# Designing a minibinder against integration host factor

The target is integration host factor from Candidatus Desantisbacteria: MTSKALINAIGKAANLKPKEAKMILDRMIGAIREGLKKGETIELRGLGTFEVRQRKSKPAQIMKTKTTIRIPARKVPYFKPGKILKRIVNK

The starting minibinder is: SEEEEQEEEVEKAEEALTKALKIKEKGEDSGTREKAKKVLKSLLKKALETGNPMAIAAAAFGLIILA

Modelled complex:
């Protein structure tokens, strides 16, 4: 599903022009993006939670050369799906 | 207060999103689906007027789920 398909879904469901539906999609994405940039947790009850998780530094081996490197500690965006969404996917 | 009103608006939108997800999960009839869409449309319209980003997101996701 592309962003164009999401715009069409919003517009059809809410009886909105494509420009208005795109504005809504942009606001949704923007709110999530800015919240994660600030390190905030964005909970949408029923759907799931967007959050930033810290990954620890760890050693890794490059298979081809047997060389060990250290993967640095990093922040990663994460979506924790809610229970209902997990059930829908396995329906 | 204004803060409490926005929190209530978010709760209502999240409740409607949860109902939309349950409808999607259970495969409810078209009458139930259309009632849920009407509620979500009303909540989205209000959220756009108040400028409440979390309410906008929850209501819009609900409409996408039921689209």
């Amino acid at each position: 599903m592309t962003s164009k398909a999401l715009i069409n879904a919003i517009g059809k469901a809410a009886n909105l022009k494509p420009k208005e539906a795109k504005m809504i999609l942009d606001r949704m994405i923007g709110a999530i993006r800015e919240g994660l940039k600030k390190g905030e947790t964005i909970e949408l009850r029923g759907l799931g939670t967007f959050e930033v998780r810290q990954r620890k530094s760890k050693p890794a081996q490059i298979m081809k050369t047997k060389t060990t490197i250290r993967i640095p500690a990093r922040k990663v965006p994460y979506f924790k799906p809610g229970k209902i969404l997990k059930r829908i996917v396995n329906k | 207060s204004e803060e409490e009103e926005q929190e209530e608006e978010v709760e209502k939108a999240e409740e409607a999103l949860t109902k939309a997800l349950k409808i999607k999960e259970k495969g409810e009839d078209s009458g139930t689906r259309e009632k849920a869409k009407k509620v979500l449309k009303s909540l989205l319209k209000k959220a756009l007027e108040t400028g409440n980003p979390m309410a906008i997101a929850a209501a819009a996701f609900g409409l996408i789920i039921l689209a």

Every structure and binding change described here is a computer prediction, not a laboratory measurement.

Round 1. Glu25→Asp sends computed binding far down, and the starting design remains the running best. Glu25, in the binder's first helix, lies against the target's Arg87 and Ile88, forms a salt bridge with Arg87, and hydrogen bonds through its backbone to the target's Lys91. Aspartate keeps the charge but is one carbon shorter, which suggests that reach matters here. The variant has no reliably predicted binding arrangement, so its contacts cannot confirm this.

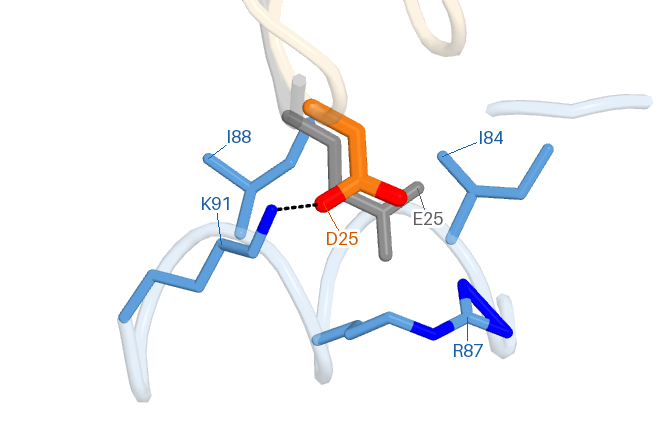
Glu25→Asp beside the target's Ile84, Arg87, Ile88 and Lys91, with the old side chain in gray, the new one in orange and target residues in blue. These views use one predicted model apiece and draw its polar contacts as dashes; a bond that most other predictions lack is treated as absent in the text.

Round 2. Pro53→Asp brings a predicted gain and becomes the running best. Proline, in the binder's third helix, only grazes the target's Ala31. Aspartate rests against that alanine and forms a salt bridge with the target's Arg27. Pairing a negative side chain with this nearby positive one is the likely benefit.

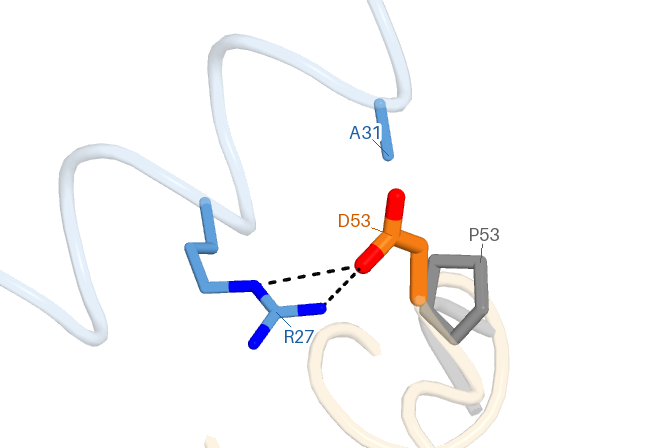
Pro53→Asp with the target's Arg27 and Ala31.

Round 3. Leu21→Ile scores far below the running best and is dropped. Leucine, in the first helix, fits against the target's Gly46, Leu47, Ile84 and Ile88. Isoleucine keeps the first three but loses Ile88, and the binder's Glu14 also loses its hydrogen bond to the backbone of target Arg45. The two side chains are equally large and similarly hydrophobic, so shape is the probable cause: isoleucine branches closer to the backbone and may seat the helix differently.

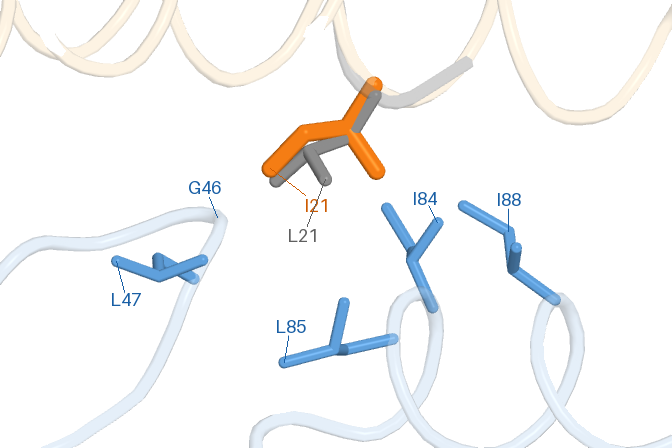
Leu21→Ile among the target's Gly46, Leu47, Ile84, Leu85 and Ile88.

Round 4. Glu25→Tyr causes a large predicted loss, so glutamate stays. Tyrosine still lies against the target's Arg87 and Ile88, keeps the backbone hydrogen bond to Lys91, and even adds packing with that lysine. It cannot, however, form the salt bridge with Arg87. Taken with round 1, this suggests that the position needs both a negative charge and enough length to deliver it.

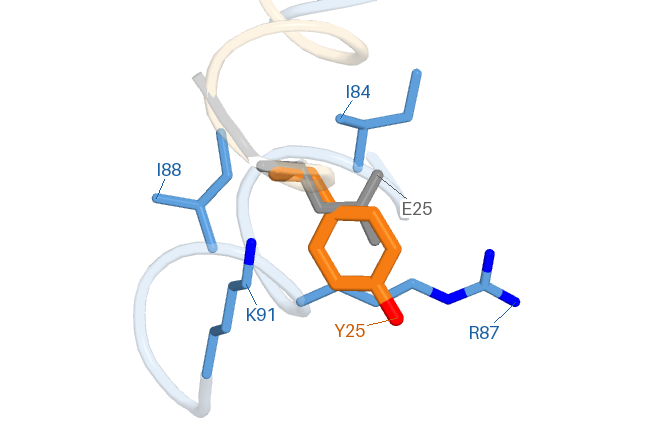
Glu25→Tyr near the target's Ile84, Arg87, Ile88 and Lys91.

Round 5. With Glu14→Asn, computed binding goes up, giving a new running best. Glutamate, in the first helix, makes a salt bridge with the target's Arg45, lies against it and hydrogen bonds to its backbone. Asparagine gives up the salt bridge, keeps the other contacts and adds a hydrogen bond to the backbone of target Glu43. Its amide can both donate and accept hydrogen bonds, which suits exposed backbone. Meanwhile the binder's Glu11 picks up a salt bridge with Arg45, and its Leu17 settles against the target's Leu44, so the gain may be shared along the helix.

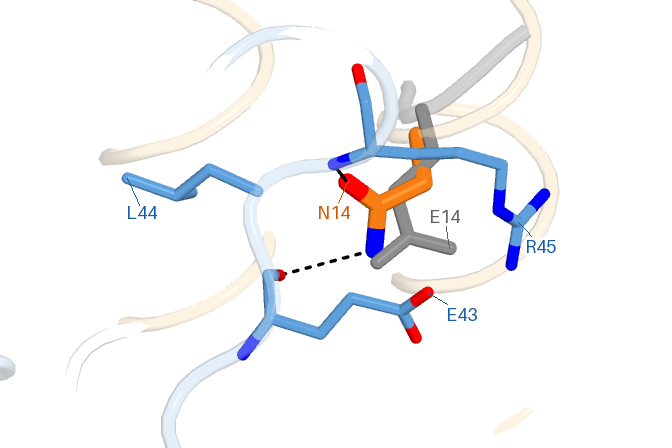
Glu14→Asn alongside the target's Glu43, Leu44 and Arg45.

Round 6. Lys24→Tyr leaves computed binding about level and is not kept. At this first-helix position, both side chains lean on the target's Ile88. The carbon stretch of lysine and the ring of tyrosine seem to cover it about equally well.

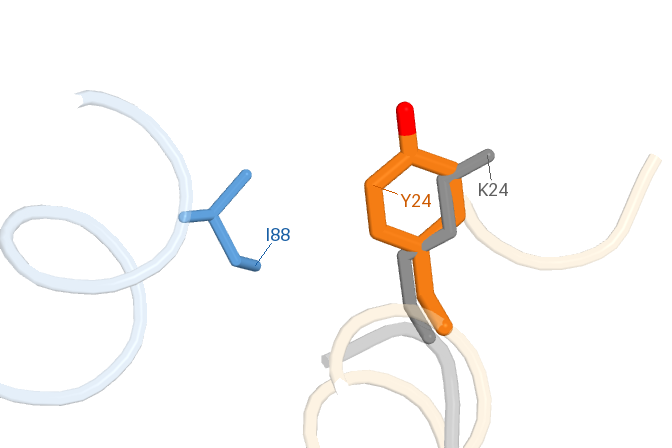
Lys24→Tyr next to the target's Ile88.

Round 7. Leu21→Asp/Asp53→Gly scores far below the running best and is discarded. In the running best, Leu21 touches the target's Gly46, Leu47 and Ile84, though no longer Ile88, and Asp53 pairs with the target's Arg27. The variant cannot be placed on the target with confidence. Putting a charge against a hydrophobic patch and removing a salt bridge could each be costly, and this round cannot separate the two.

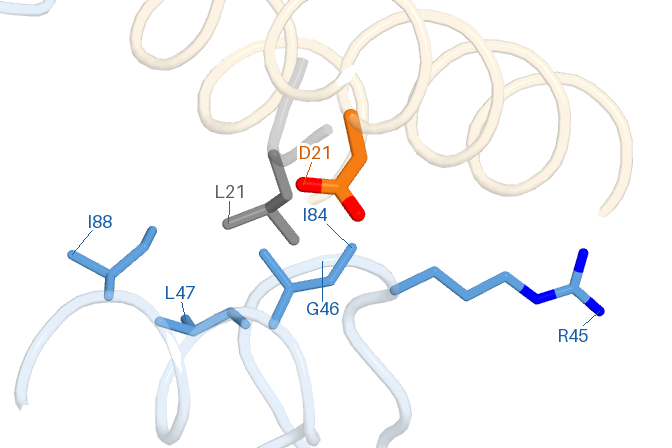
Leu21→Asp with the target's Arg45, Gly46, Leu47, Ile84 and Ile88.

Round 8. Leu48→Met makes no real difference to computed binding, and leucine is retained. Either residue, in the binder's second helix, rests on the target's Ile24. This contact appears to accept a flexible hydrophobic side chain as readily as a branched one.

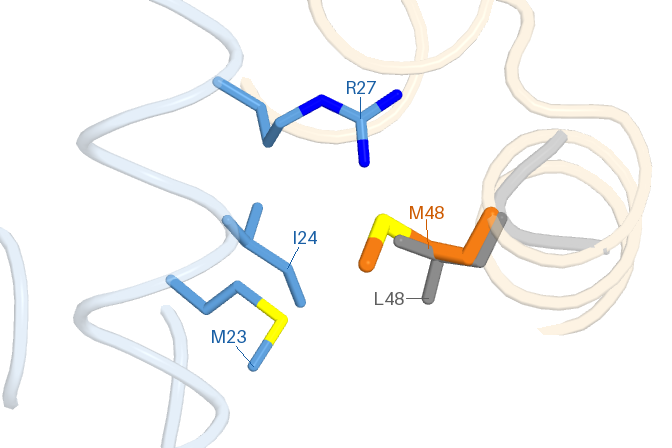
Lead-in to the target's Met23, Ile24 and Arg27 from the Leu48→Met side chains.

Round 9. Gly51→Gln scores about even with the running best and is set aside. This residue sits in the loop before the binder's third helix and only brushes the target's Arg27. Glutamine offers hydrogen-bonding groups but makes no closer contact, which fits the flat result.

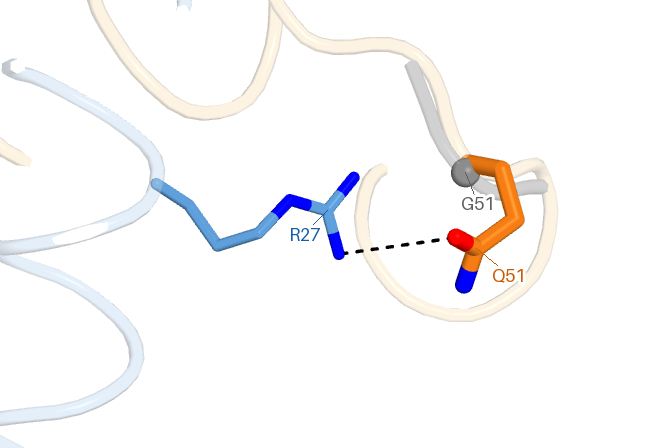
Gly51→Gln near the target's Arg27.

Round 10. Glu11→Asp yields neither a predicted gain nor a loss, so Glu11 remains. Both acids form a salt bridge from the first helix to the target's Arg45. The same shortening that is so costly at binder position 25 is tolerated here, perhaps because this arginine can adjust to meet either partner.

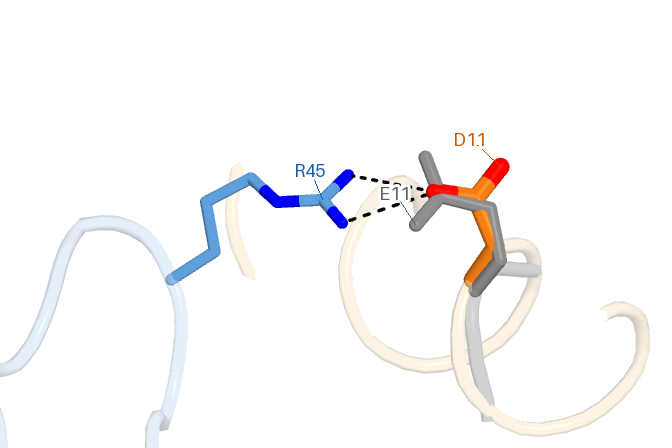
Glu11→Asp facing the target's Arg45.

Round 11. Computed binding goes sharply down with Leu17→Trp/Leu21→Lys, and neither mutation is kept. The two leucines lie a turn apart on the first helix, with Leu17 against the target's Leu44 and Leu21 against its Gly46, Leu47 and Ile84. No dependable complex is predicted for the variant. Tryptophan may be too bulky, and lysine brings a charge to a nonpolar surface, but the loss cannot be assigned to either alone.

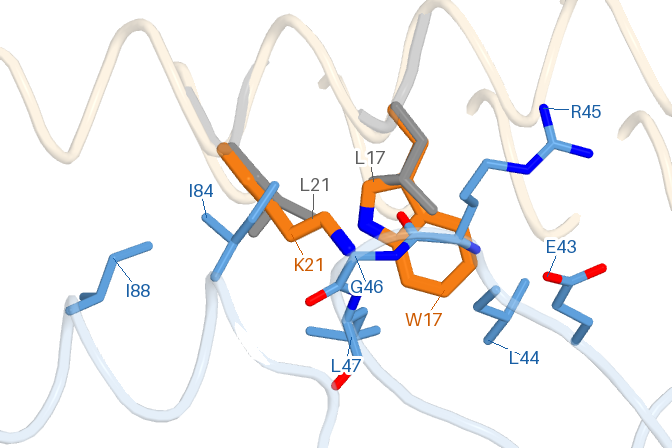
Leu17→Trp/Leu21→Lys laid onto the earlier design's pose, with the target's Glu43, Leu44, Arg45, Gly46, Leu47, Ile84 and Ile88.

Round 12. Glu11→Asn/Glu25→Val gives a large predicted loss, leaving the running best unchanged. Asn11 makes a hydrogen bond to the target's Arg45 in place of the salt bridge. Val25 touches only the target's Ile88, giving up all contact with Arg87 and the backbone hydrogen bond to Lys91. Rounds 1 and 4 make position 25 the stronger suspect, although losing the charge at position 11 may contribute.

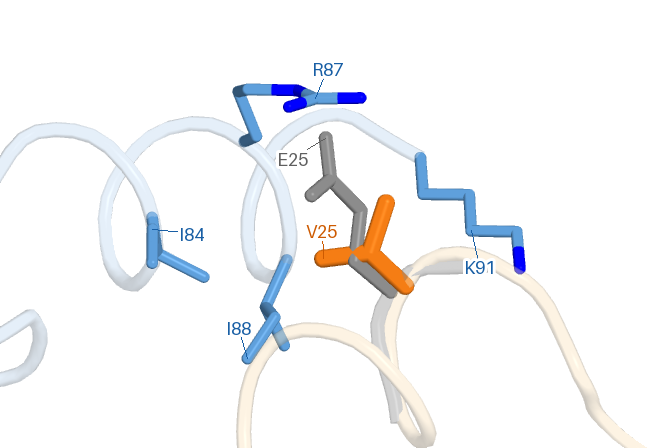
Glu25→Val beside the target's Ile84, Arg87, Ile88 and Lys91.

Round 13. Lys24→Tyr/Lys41→Thr scores above the running best, and both mutations are carried forward. Tyr24 lies on the target's Ile88, as lysine does. In the second helix, Lys41 touches the target's Ala14 and hydrogen bonds to the backbone of its Ala13, whereas threonine keeps only the Ala14 contact. Since Lys24→Tyr alone is neutral in round 6, the gain probably comes from Thr41 or from the combination. The contacts do not explain it, as a hydrogen bond is lost and nothing is added.

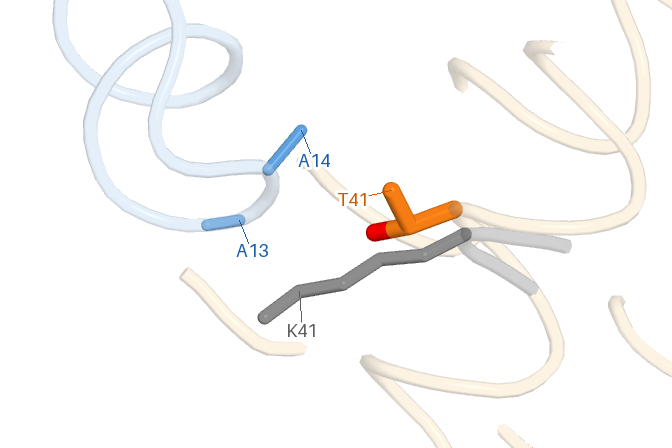
Lys41→Thr by the target's Ala13 and Ala14.

Round 14. Ala60→Gly makes computed binding go up, and this variant takes over as the running best. Alanine, in the third helix, presses on the target's Met28, while glycine hardly reaches it. Removing the methyl group might let the surrounding residues settle more comfortably, but the contacts show no clear reason for the gain. Glycine usually makes a helix less stable, so this is not a general recipe.

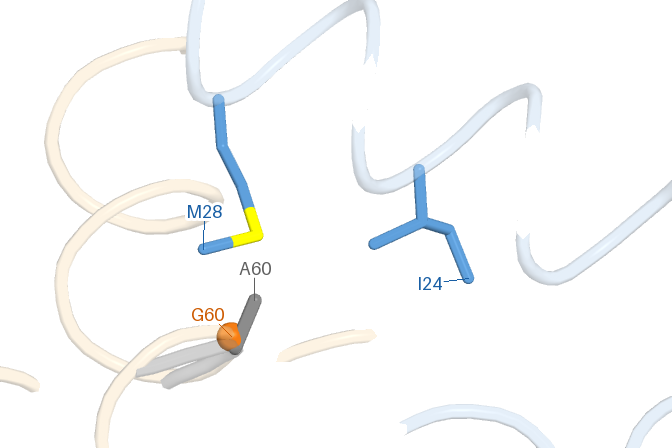
Ala60→Gly opposite the target's Ile24 and Met28.

Round 15. Lys37→Arg holds computed binding roughly steady and is not adopted. Lysine, in the second helix, just skims the target's Ala13, and arginine makes fuller contact with it. The charge is unchanged, and a little extra contact with so small a residue apparently adds little.

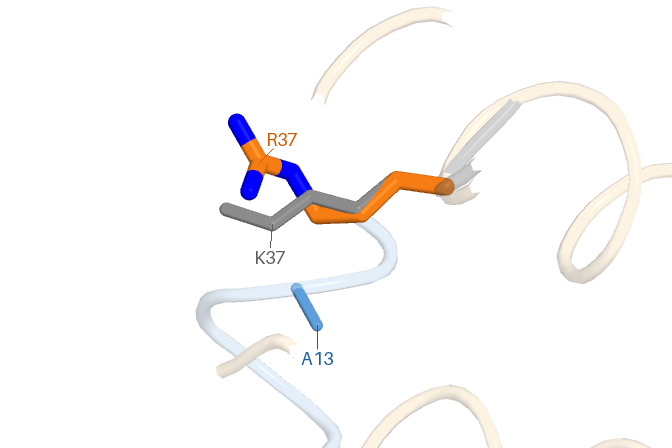
Lys37→Arg next to the target's Ala13.

Round 16. Lys22→Arg scores on a par with the running best, which keeps its lysine. From the first helix, lysine lies along the target's Ile84, whereas arginine makes only glancing contact. Loosening this contact has no evident cost, suggesting that it is a minor part of the interface.

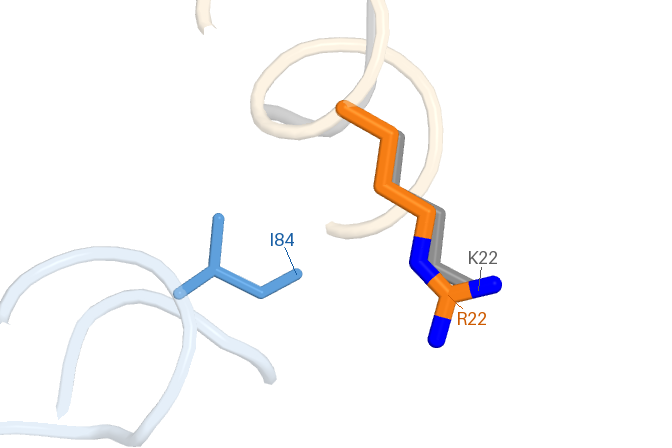
Lys22→Arg near the target's Ile84.

Round 17. Tyr24→Lys produces no appreciable change in computed binding, so tyrosine stays. The restored lysine contacts the target's Ile88 just as the ring does. This swap is now neutral in both directions, with and without the binder's Thr41, which strengthens the case that Lys41→Thr supplies the gain in round 13.

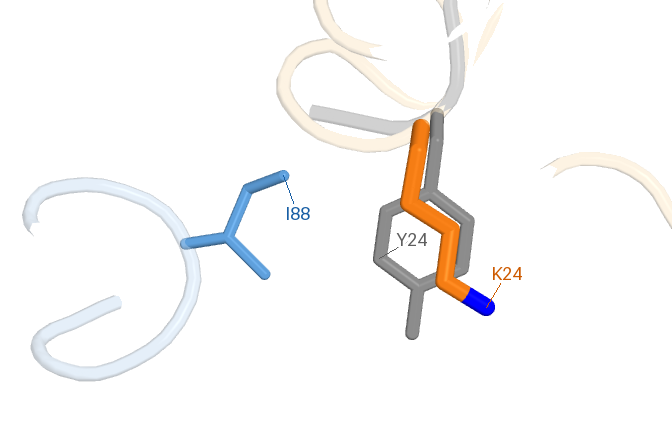
Tyr24→Lys against the target's Ile88.

Round 18. Ala57→Leu ends up about level with the running best in computed binding and is not carried forward. Alanine, in the third helix, touches the target's Met28, and leucine extends to its Ile32 and Leu44 as well. There is evidently room for a larger side chain, but the contacts do not reveal why filling it brings no benefit.

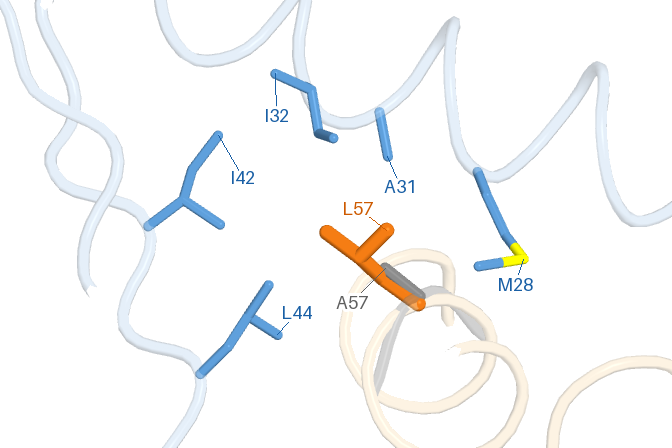
Ala57→Leu among the target's Met28, Ala31, Ile32, Ile42 and Leu44.

The best design overall comes from round 14 and carries Glu14→Asn/Lys24→Tyr/Lys41→Thr/Pro53→Asp/Ala60→Gly. Its computed binding is far above that of the starting design, and its interface is predicted with confidence.

Its sequence is: SEEEEQEEEVEKANEALTKALKIYEKGEDSGTREKAKKVLTSLLKKALETGNDMAIAAAGFGLIILA

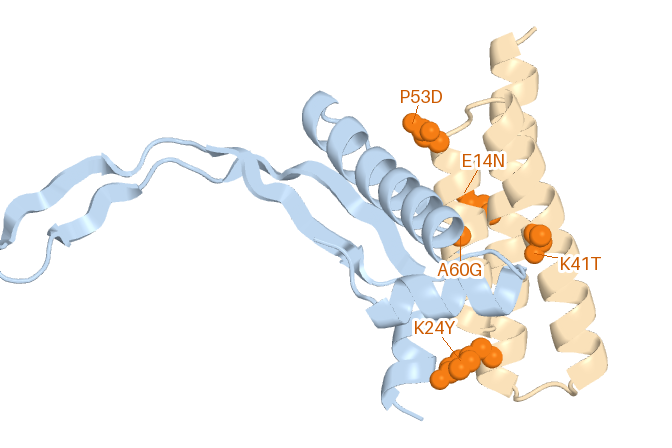
The whole final complex, with the target in pale blue, the binder in pale orange and the side chains that differ from the start as orange spheres.

For this target, the predictions favor a hydrophobic interface flanked by acids that meet its arginines. The clearest requirements are on the binder's first helix: leucine at position 21, against the target's Gly46, Leu47 and Ile84, and glutamate at 25, reaching the target's Arg87. Position 14 does better with asparagine bonding to the backbone of target Glu43 and Arg45, while either acid at 11 can pair with Arg45. On the third helix, aspartate at 53 is favored opposite the target's Arg27.

Smaller side chains are preferred at two binder positions, threonine at 41 and glycine at 60, for reasons that remain uncertain. Binder positions 22, 24, 37, 48, 51 and 57 tolerate the alternatives tried without improving. Other contacts persist but are never tested by mutation. These include the binder's Thr18 bonding to the backbone of target Arg45, its Leu44 on target Ile24, its Phe61 against target Met28, Ile32, Leu44 and Leu47, and its Ile64 on target Leu6 and Ile10.

The predictions argue against shortening or neutralizing the binder's Glu25 and against reshaping its Leu21, even to isoleucine. A charge at 21 also looks unfavorable, though it is only tried alongside other mutations. Added bulk or extra contact is not enough by itself: the favored side chains match the length, shape and charge of what they face.